The target was a protein from Lachnospiraceae bacteria that contains the C-terminal domain of the sporulation initiation factor Spo0A. The site lay across its helices and neighbouring loops, and the binder was a 64-residue miniprotein that faced it with two helices. Every structure and binding verdict here came from prediction, and none from experiment.

Target sequence: MENLSQLIHRLGINATYRGYHYLYRAVLLALSDEDYLLSITKKMYLDIAAYYGIPVSNVERNLRTVITICWERGNREFLTEIASYPLTFRPSAGEFIDILVAYCREHQISE

Starting binder: QQQQLDDDIDFIRELIEMFRRRYAREAGAEGEDEDEADEAEQNQAVLEDLEEQLEDLEERRRRA

## Candidate 1

We begin with two binder mutations, Arg22 to Ser and Gln42 to Arg. Arg22 had formed a salt bridge with target Glu72, while Gln42 grazed target Arg90. The predicted grip was greatly loosened, so the starting design remained the current lead. No reliable pose emerged, perhaps because serine could not replace the bridge.

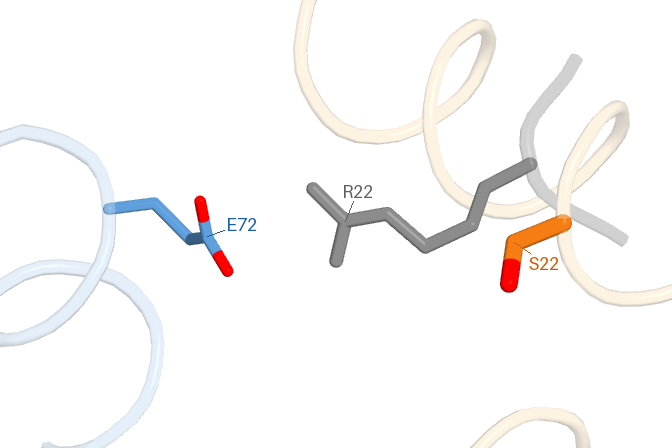
Binder Arg22 to Ser beside target Glu72, with the old side chain gray, the new one orange and the target blue. Each close-up shows one of several predicted models, with close polar atoms joined by dashes; only those that persist from model to model count as bonds in the text.

## Candidate 2

Next came Met18 to Lys, Asp49 to Trp and Glu52 to Gln. The methionine had rested on target Glu72, and the acids had paired with target Arg64 and Arg61, respectively. The computed call was much worse, and the candidate was dropped. Its placement was uncertain; removing two acids opposite arginines plausibly contributed.

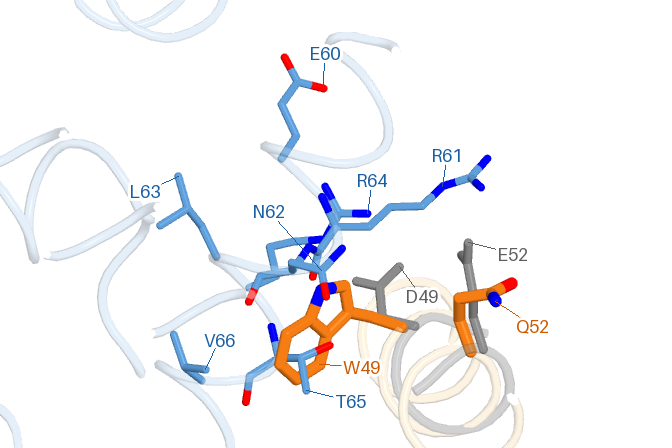
Asp49 to Trp and Glu52 to Gln near target Arg61, Arg64 and Thr65.

## Candidate 3

Arg22 to Val changed only the partner of target Glu72. This variant behaved in the model as a severely compromised binder and was discarded. It found no dependable pose, suggesting that the long, positive side chain mattered in itself.

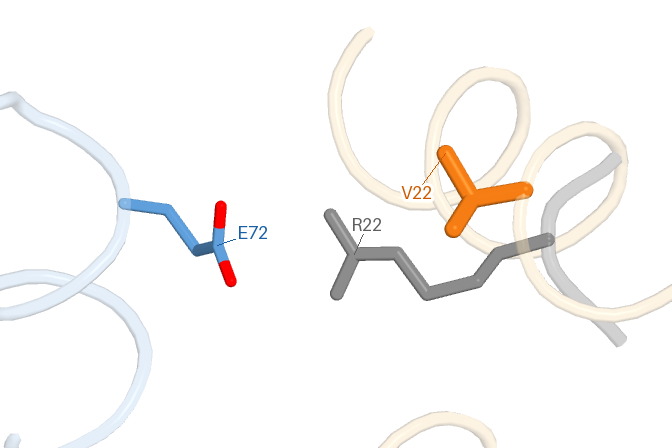
Arg22 to Val beside target Glu72.

## Candidate 4

Phe11 to Leu, Ile12 to Glu and Leu15 to Ile altered first-helix residues that together touched target Tyr17, Ile69, Glu72 and Arg73. Under these mutations, predicted binding was worse, and they were set aside. The pose was unresolved. Putting an acid against nonpolar surface may have been costly.

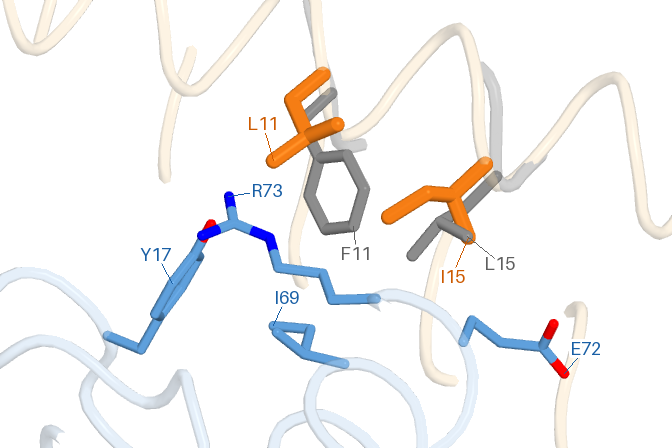
Phe11 to Leu and Leu15 to Ile near target Tyr17, Ile69, Glu72 and Arg73.

## Candidate 5

Asp49 to Ala came with Arg60 to Gln. The aspartate had contacted target Arg61 and Arg64, and the arginine had hydrogen-bonded to the backbone of target Thr16. Predicted affinity went down, and neither was kept. With no trustworthy pose, either loss could have been responsible.

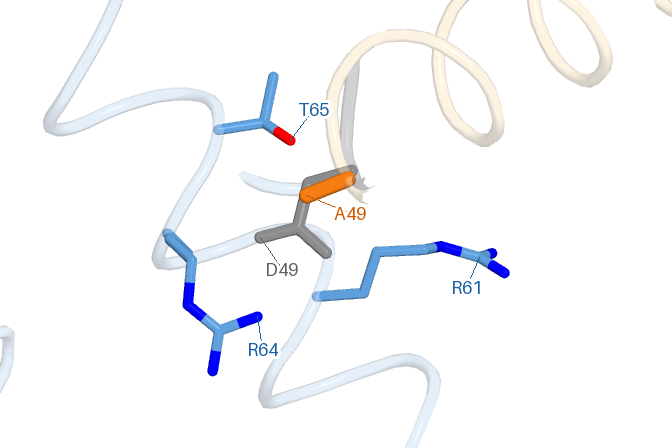
Asp49 to Ala near target Arg61, Arg64 and Thr65.

## Candidate 6

Gln42 to Ile replaced a residue that only brushed target Arg90. The modelled grip stayed about as it was, and the current lead stood. Isoleucine brushed Arg90 too, suggesting a peripheral position. Elsewhere, binder Asp8 gained a bridge to target Arg73, while binder Val46 lost touch with target Thr68.

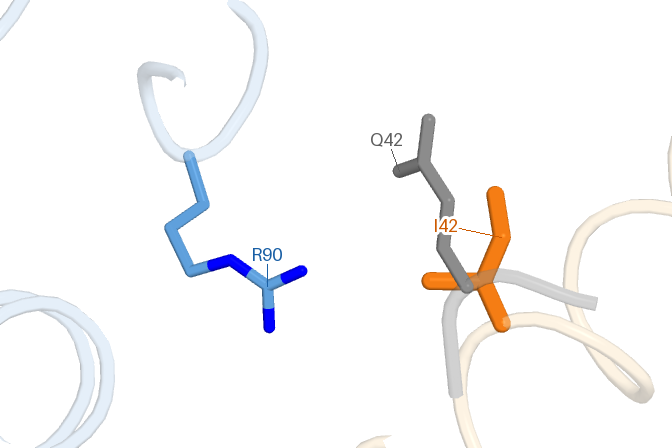
Gln42 to Ile beside target Arg90.

## Candidate 7

Leu50 to Phe enlarged a side chain lying lightly against target Thr65. The predicted verdict was worse, so leucine stayed. The binder could not be placed with confidence; possibly the ring did not fit.

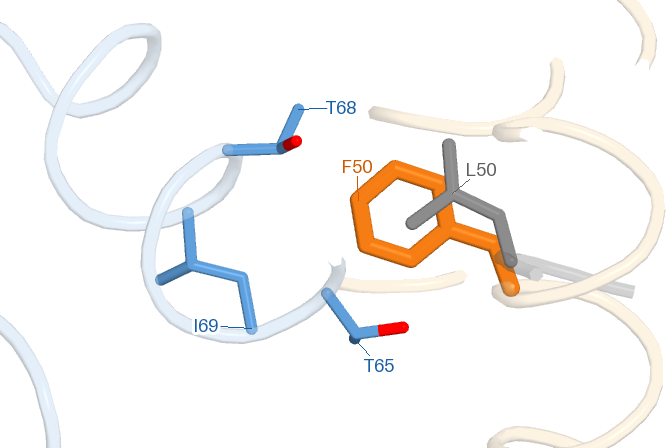
Leu50 to Phe near target Thr65, Thr68 and Ile69.

## Candidate 8

Phe11 to Ile, Glu14 to Asp and Glu52 to Asp each shortened a side chain. Phe11 had leaned on target Ile69 and Arg73, Glu14 had no consistent partner, and Glu52 had paired with target Arg61. The variant was modelled as an improved binder and became the current lead.

Ile11 still touched Arg73, Asp14 formed a new salt bridge with it, and Asp52 retained the bridge to Arg61, which binder Asp49 now also bridged. Better charge pairing was a likely reason, though no mutation could be credited alone.

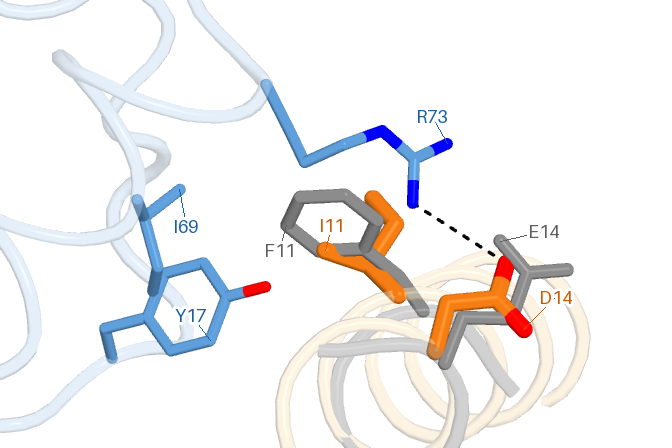
Phe11 to Ile and Glu14 to Asp near target Tyr17, Ile69 and Arg73.

## Candidate 9

Asp56 to Tyr replaced an acid paired with target Arg18. Predicted binding was essentially unaffected, and aspartate was retained. Tyrosine lay against Arg18, and binder Leu57 reached target Tyr17, so packing may have offset the missing salt bridge.

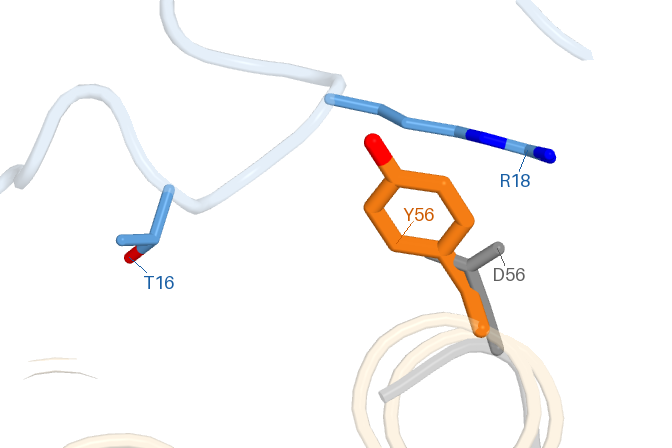
Asp56 to Tyr near target Thr16 and Arg18.

## Candidate 10

Here the mutations were Ile12 to Val, Ala24 to Arg and Asp49 to Asn. Ile12 had touched target Tyr17 and Ile69, Ala24 had no regular contact, and Asp49 had bridged target Arg61 and Arg64. Predicted affinity fell sharply, and the candidate was abandoned. No clear pose appeared. Asparagine kept aspartate's shape without its charge, making it one suspect.

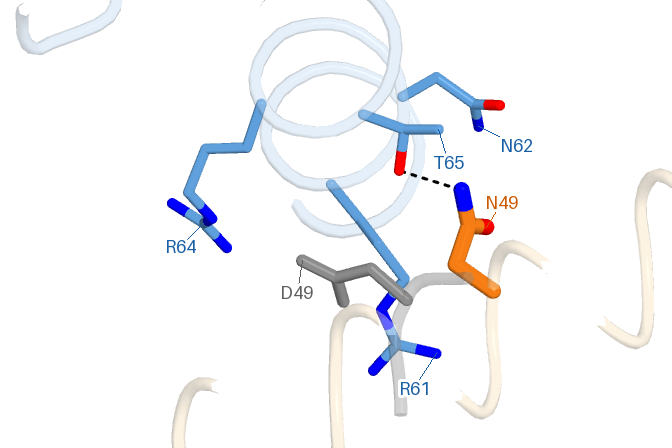
Asp49 to Asn near target Arg61, Asn62, Arg64 and Thr65.

## Candidate 11

Asp49 to Ile changed that partner of target Arg61 and Arg64 by itself. The computed grip was far looser, and the current lead stayed. The pose was again unreliable. Every replacement here had removed the negative charge, which the arginines probably required.

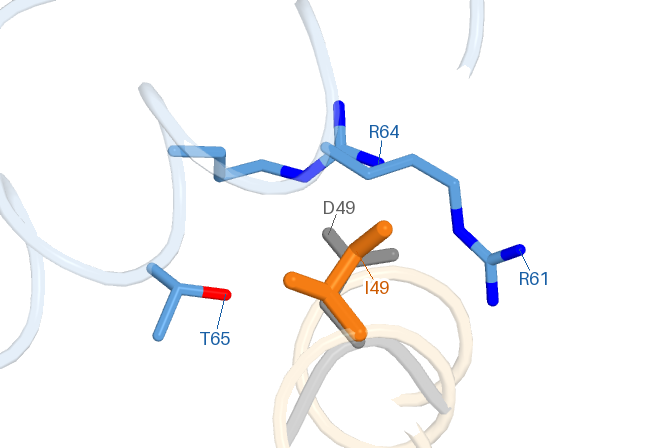
Asp49 to Ile near target Arg61, Arg64 and Thr65.

## Candidate 12

Arg60 to Pro replaced a residue that bonded to the backbone of target Thr16 but sat near the like-charged target Arg18. The prediction came back far worse, so arginine stayed. Proline made no lasting contact. It probably cost the hydrogen bond and may also have disturbed the helix.

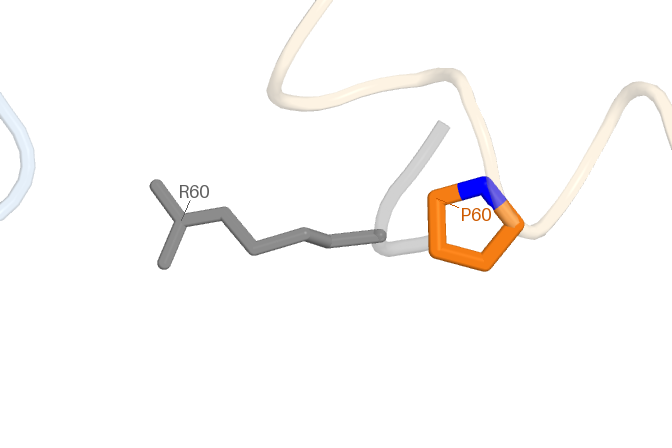
Arg60 to Pro, with no target residue near enough to be drawn.

## Candidate 13

Asp14 to Pro, Asp52 to Ser and Arg60 to Met changed the partners of target Arg73, Arg61 and Thr16, respectively. The variant behaved as a much poorer binder in the model and was rejected. It had no convincing pose, perhaps reflecting lost polar contacts or a proline within the first helix.

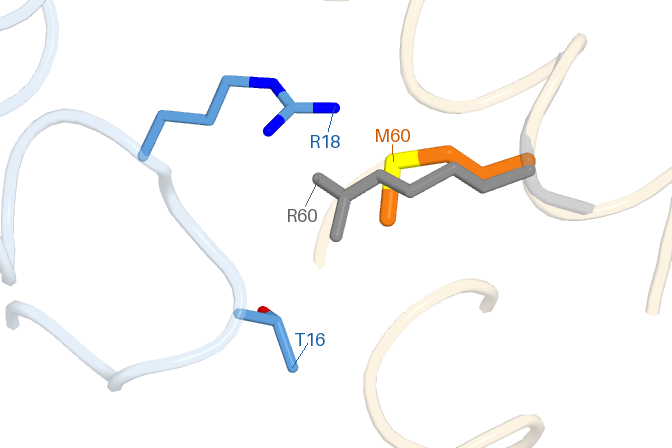
Arg60 to Met near target Thr16 and Arg18.

## Candidate 14

Glu48 to Gln and Leu50 to His altered residues that skimmed target Arg61 and Thr65, respectively. With them, predicted binding was far worse, and neither was adopted. The pose was undetermined, and such faint contacts hardly explained the drop, although a ring at position 50 had fared poorly before.

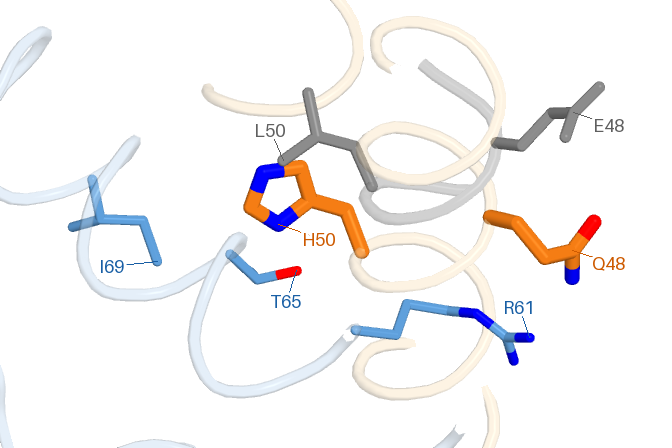
Glu48 to Gln and Leu50 to His near target Arg61, Thr65 and Ile69.

## Candidate 15

Leu15 to Ala trimmed a side chain pressed against target Ile69, Glu72 and Arg73. Predicted affinity went up, making this the current lead.

Alanine only grazed target Tyr17 and Arg73, but the pose shifted. Binder Asp8 and Ile12 settled against target Thr16, and binder Met18 against Arg73, while Asp8 gave up hydrogen bonds to target Asn14 and Tyr17. Less bulk may have let the helix seat more comfortably.

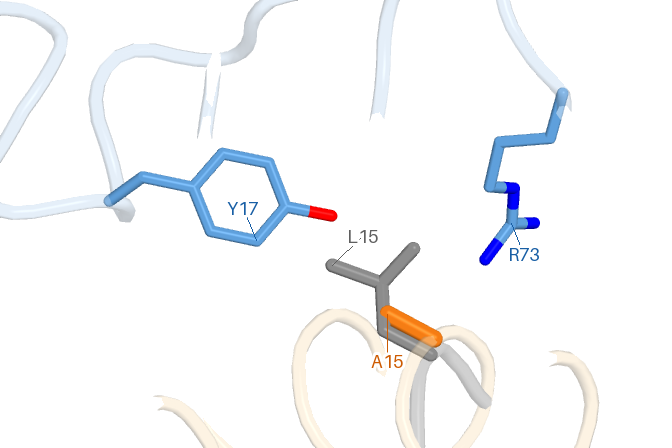
Leu15 to Ala near target Tyr17 and Arg73.

## Candidate 16

Ile12 to Arg accompanied Arg22 to Glu. Ile12 had rested on target Thr16 and Tyr17, and Arg22 had bridged target Glu72. The predicted grip weakened greatly, and both were discarded. No credible pose remained; an acid facing Glu72 would probably repel it, though the new arginine might also have hurt.

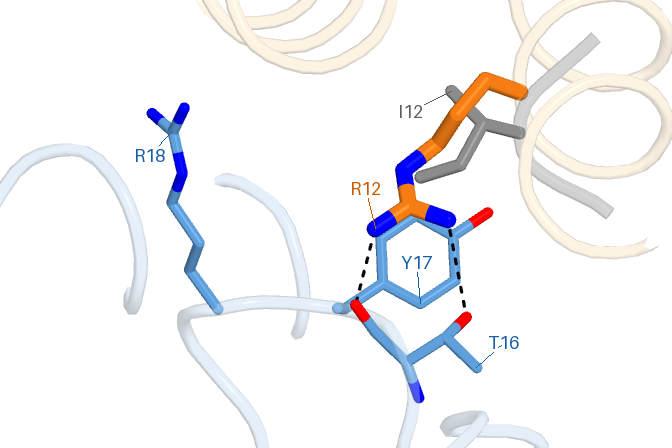
Ile12 to Arg near target Thr16, Tyr17 and Arg18.

## Candidate 17

Met18 to Phe and Asn43 to Phe introduced two rings. Met18 had touched target Arg73, and Asn43 had scarcely reached target Thr68 and Arg90. The computed call was better, and this became the current lead.

Phe18 covered target Glu72 and Arg73, Phe43 also met Glu72, and binder Ala15 now sat against target Tyr17. The rings likely helped by covering the hydrocarbon stems of those charged side chains, though their separate shares were unknown.

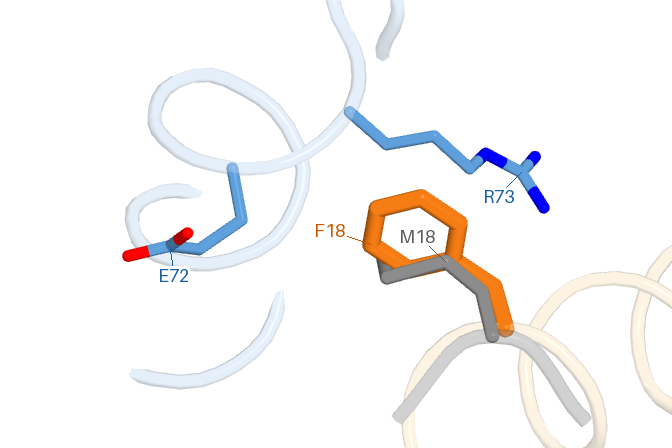
Met18 to Phe near target Glu72 and Arg73.

## Candidate 18

Ile12 to Tyr enlarged the residue on target Thr16 and Tyr17. The variant was modelled as roughly equivalent to the current lead and was not adopted. Tyrosine kept both contacts and hydrogen-bonded to the Thr16 backbone. That gain was perhaps cancelled as binder Ala15 left Tyr17 and binder Asp52 lost a bridge to target Arg18.

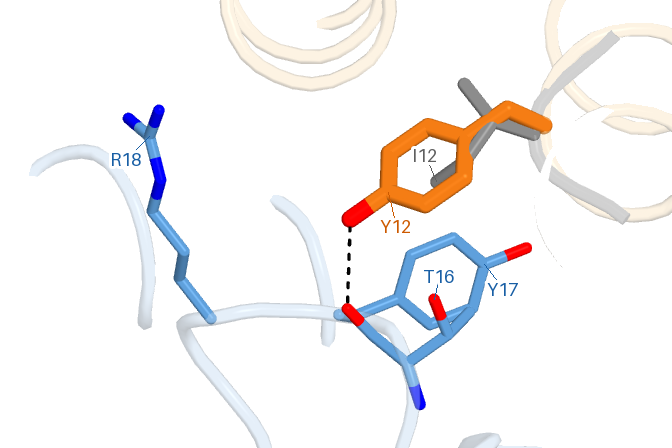
Ile12 to Tyr near target Thr16, Tyr17 and Arg18.

## Candidate 19

Gln42 to Ile returned, with the glutamine now hydrogen-bonded to target Arg90. Predicted binding was largely unchanged, and glutamine stayed. Isoleucine rested against Arg90 instead, apparently an even trade.

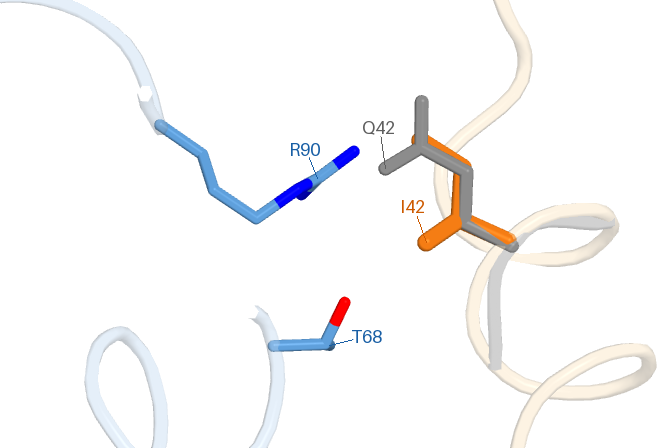
Gln42 to Ile near target Thr68 and Arg90.

## What the target asked for

The best design was candidate 17, carrying Phe11 to Ile, Glu14 to Asp, Leu15 to Ala, Met18 to Phe, Asn43 to Phe and Glu52 to Asp. It was predicted to bind far better than the start, with a confidently modelled interface.

Final binder: QQQQLDDDIDIIRDAIEFFRRRYAREAGAEGEDEDEADEAEQFQAVLEDLEDQLEDLEERRRRA

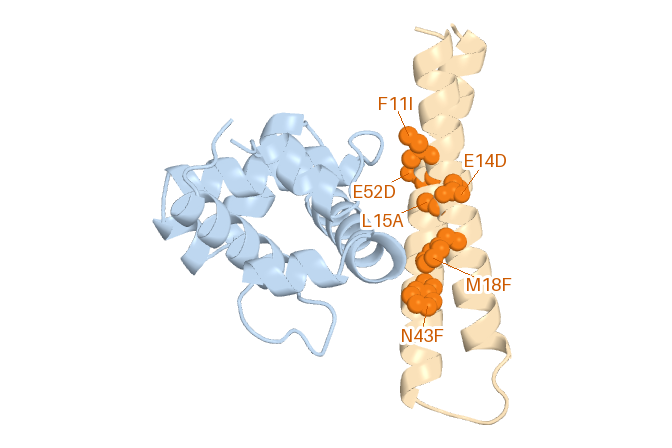
The final complex, with the target pale blue, the binder pale orange and the mutated side chains as orange spheres.

The predictions favored charge pairing around a snugly packed centre. Binder Arg22 met target Glu72, and binder Asp49 met target Arg61. Binder Asp14 paired with target Arg73, and Asp52 and Asp56 with target Arg18, though tyrosine also served at 56.

For packing, they favored binder Ile11, Ile12 and a small Ala15 around target Tyr17, with Phe18, Phe19 and Phe43 around target Glu72, and Val46 and Leu50 against target Thr65. Position 42 tolerated either glutamine or isoleucine.

They argued against losing the charge at binder position 22 or 49, a ring at 50, and proline at 60. More tentatively, since those mutations never came alone, they also discouraged charged residues at position 12.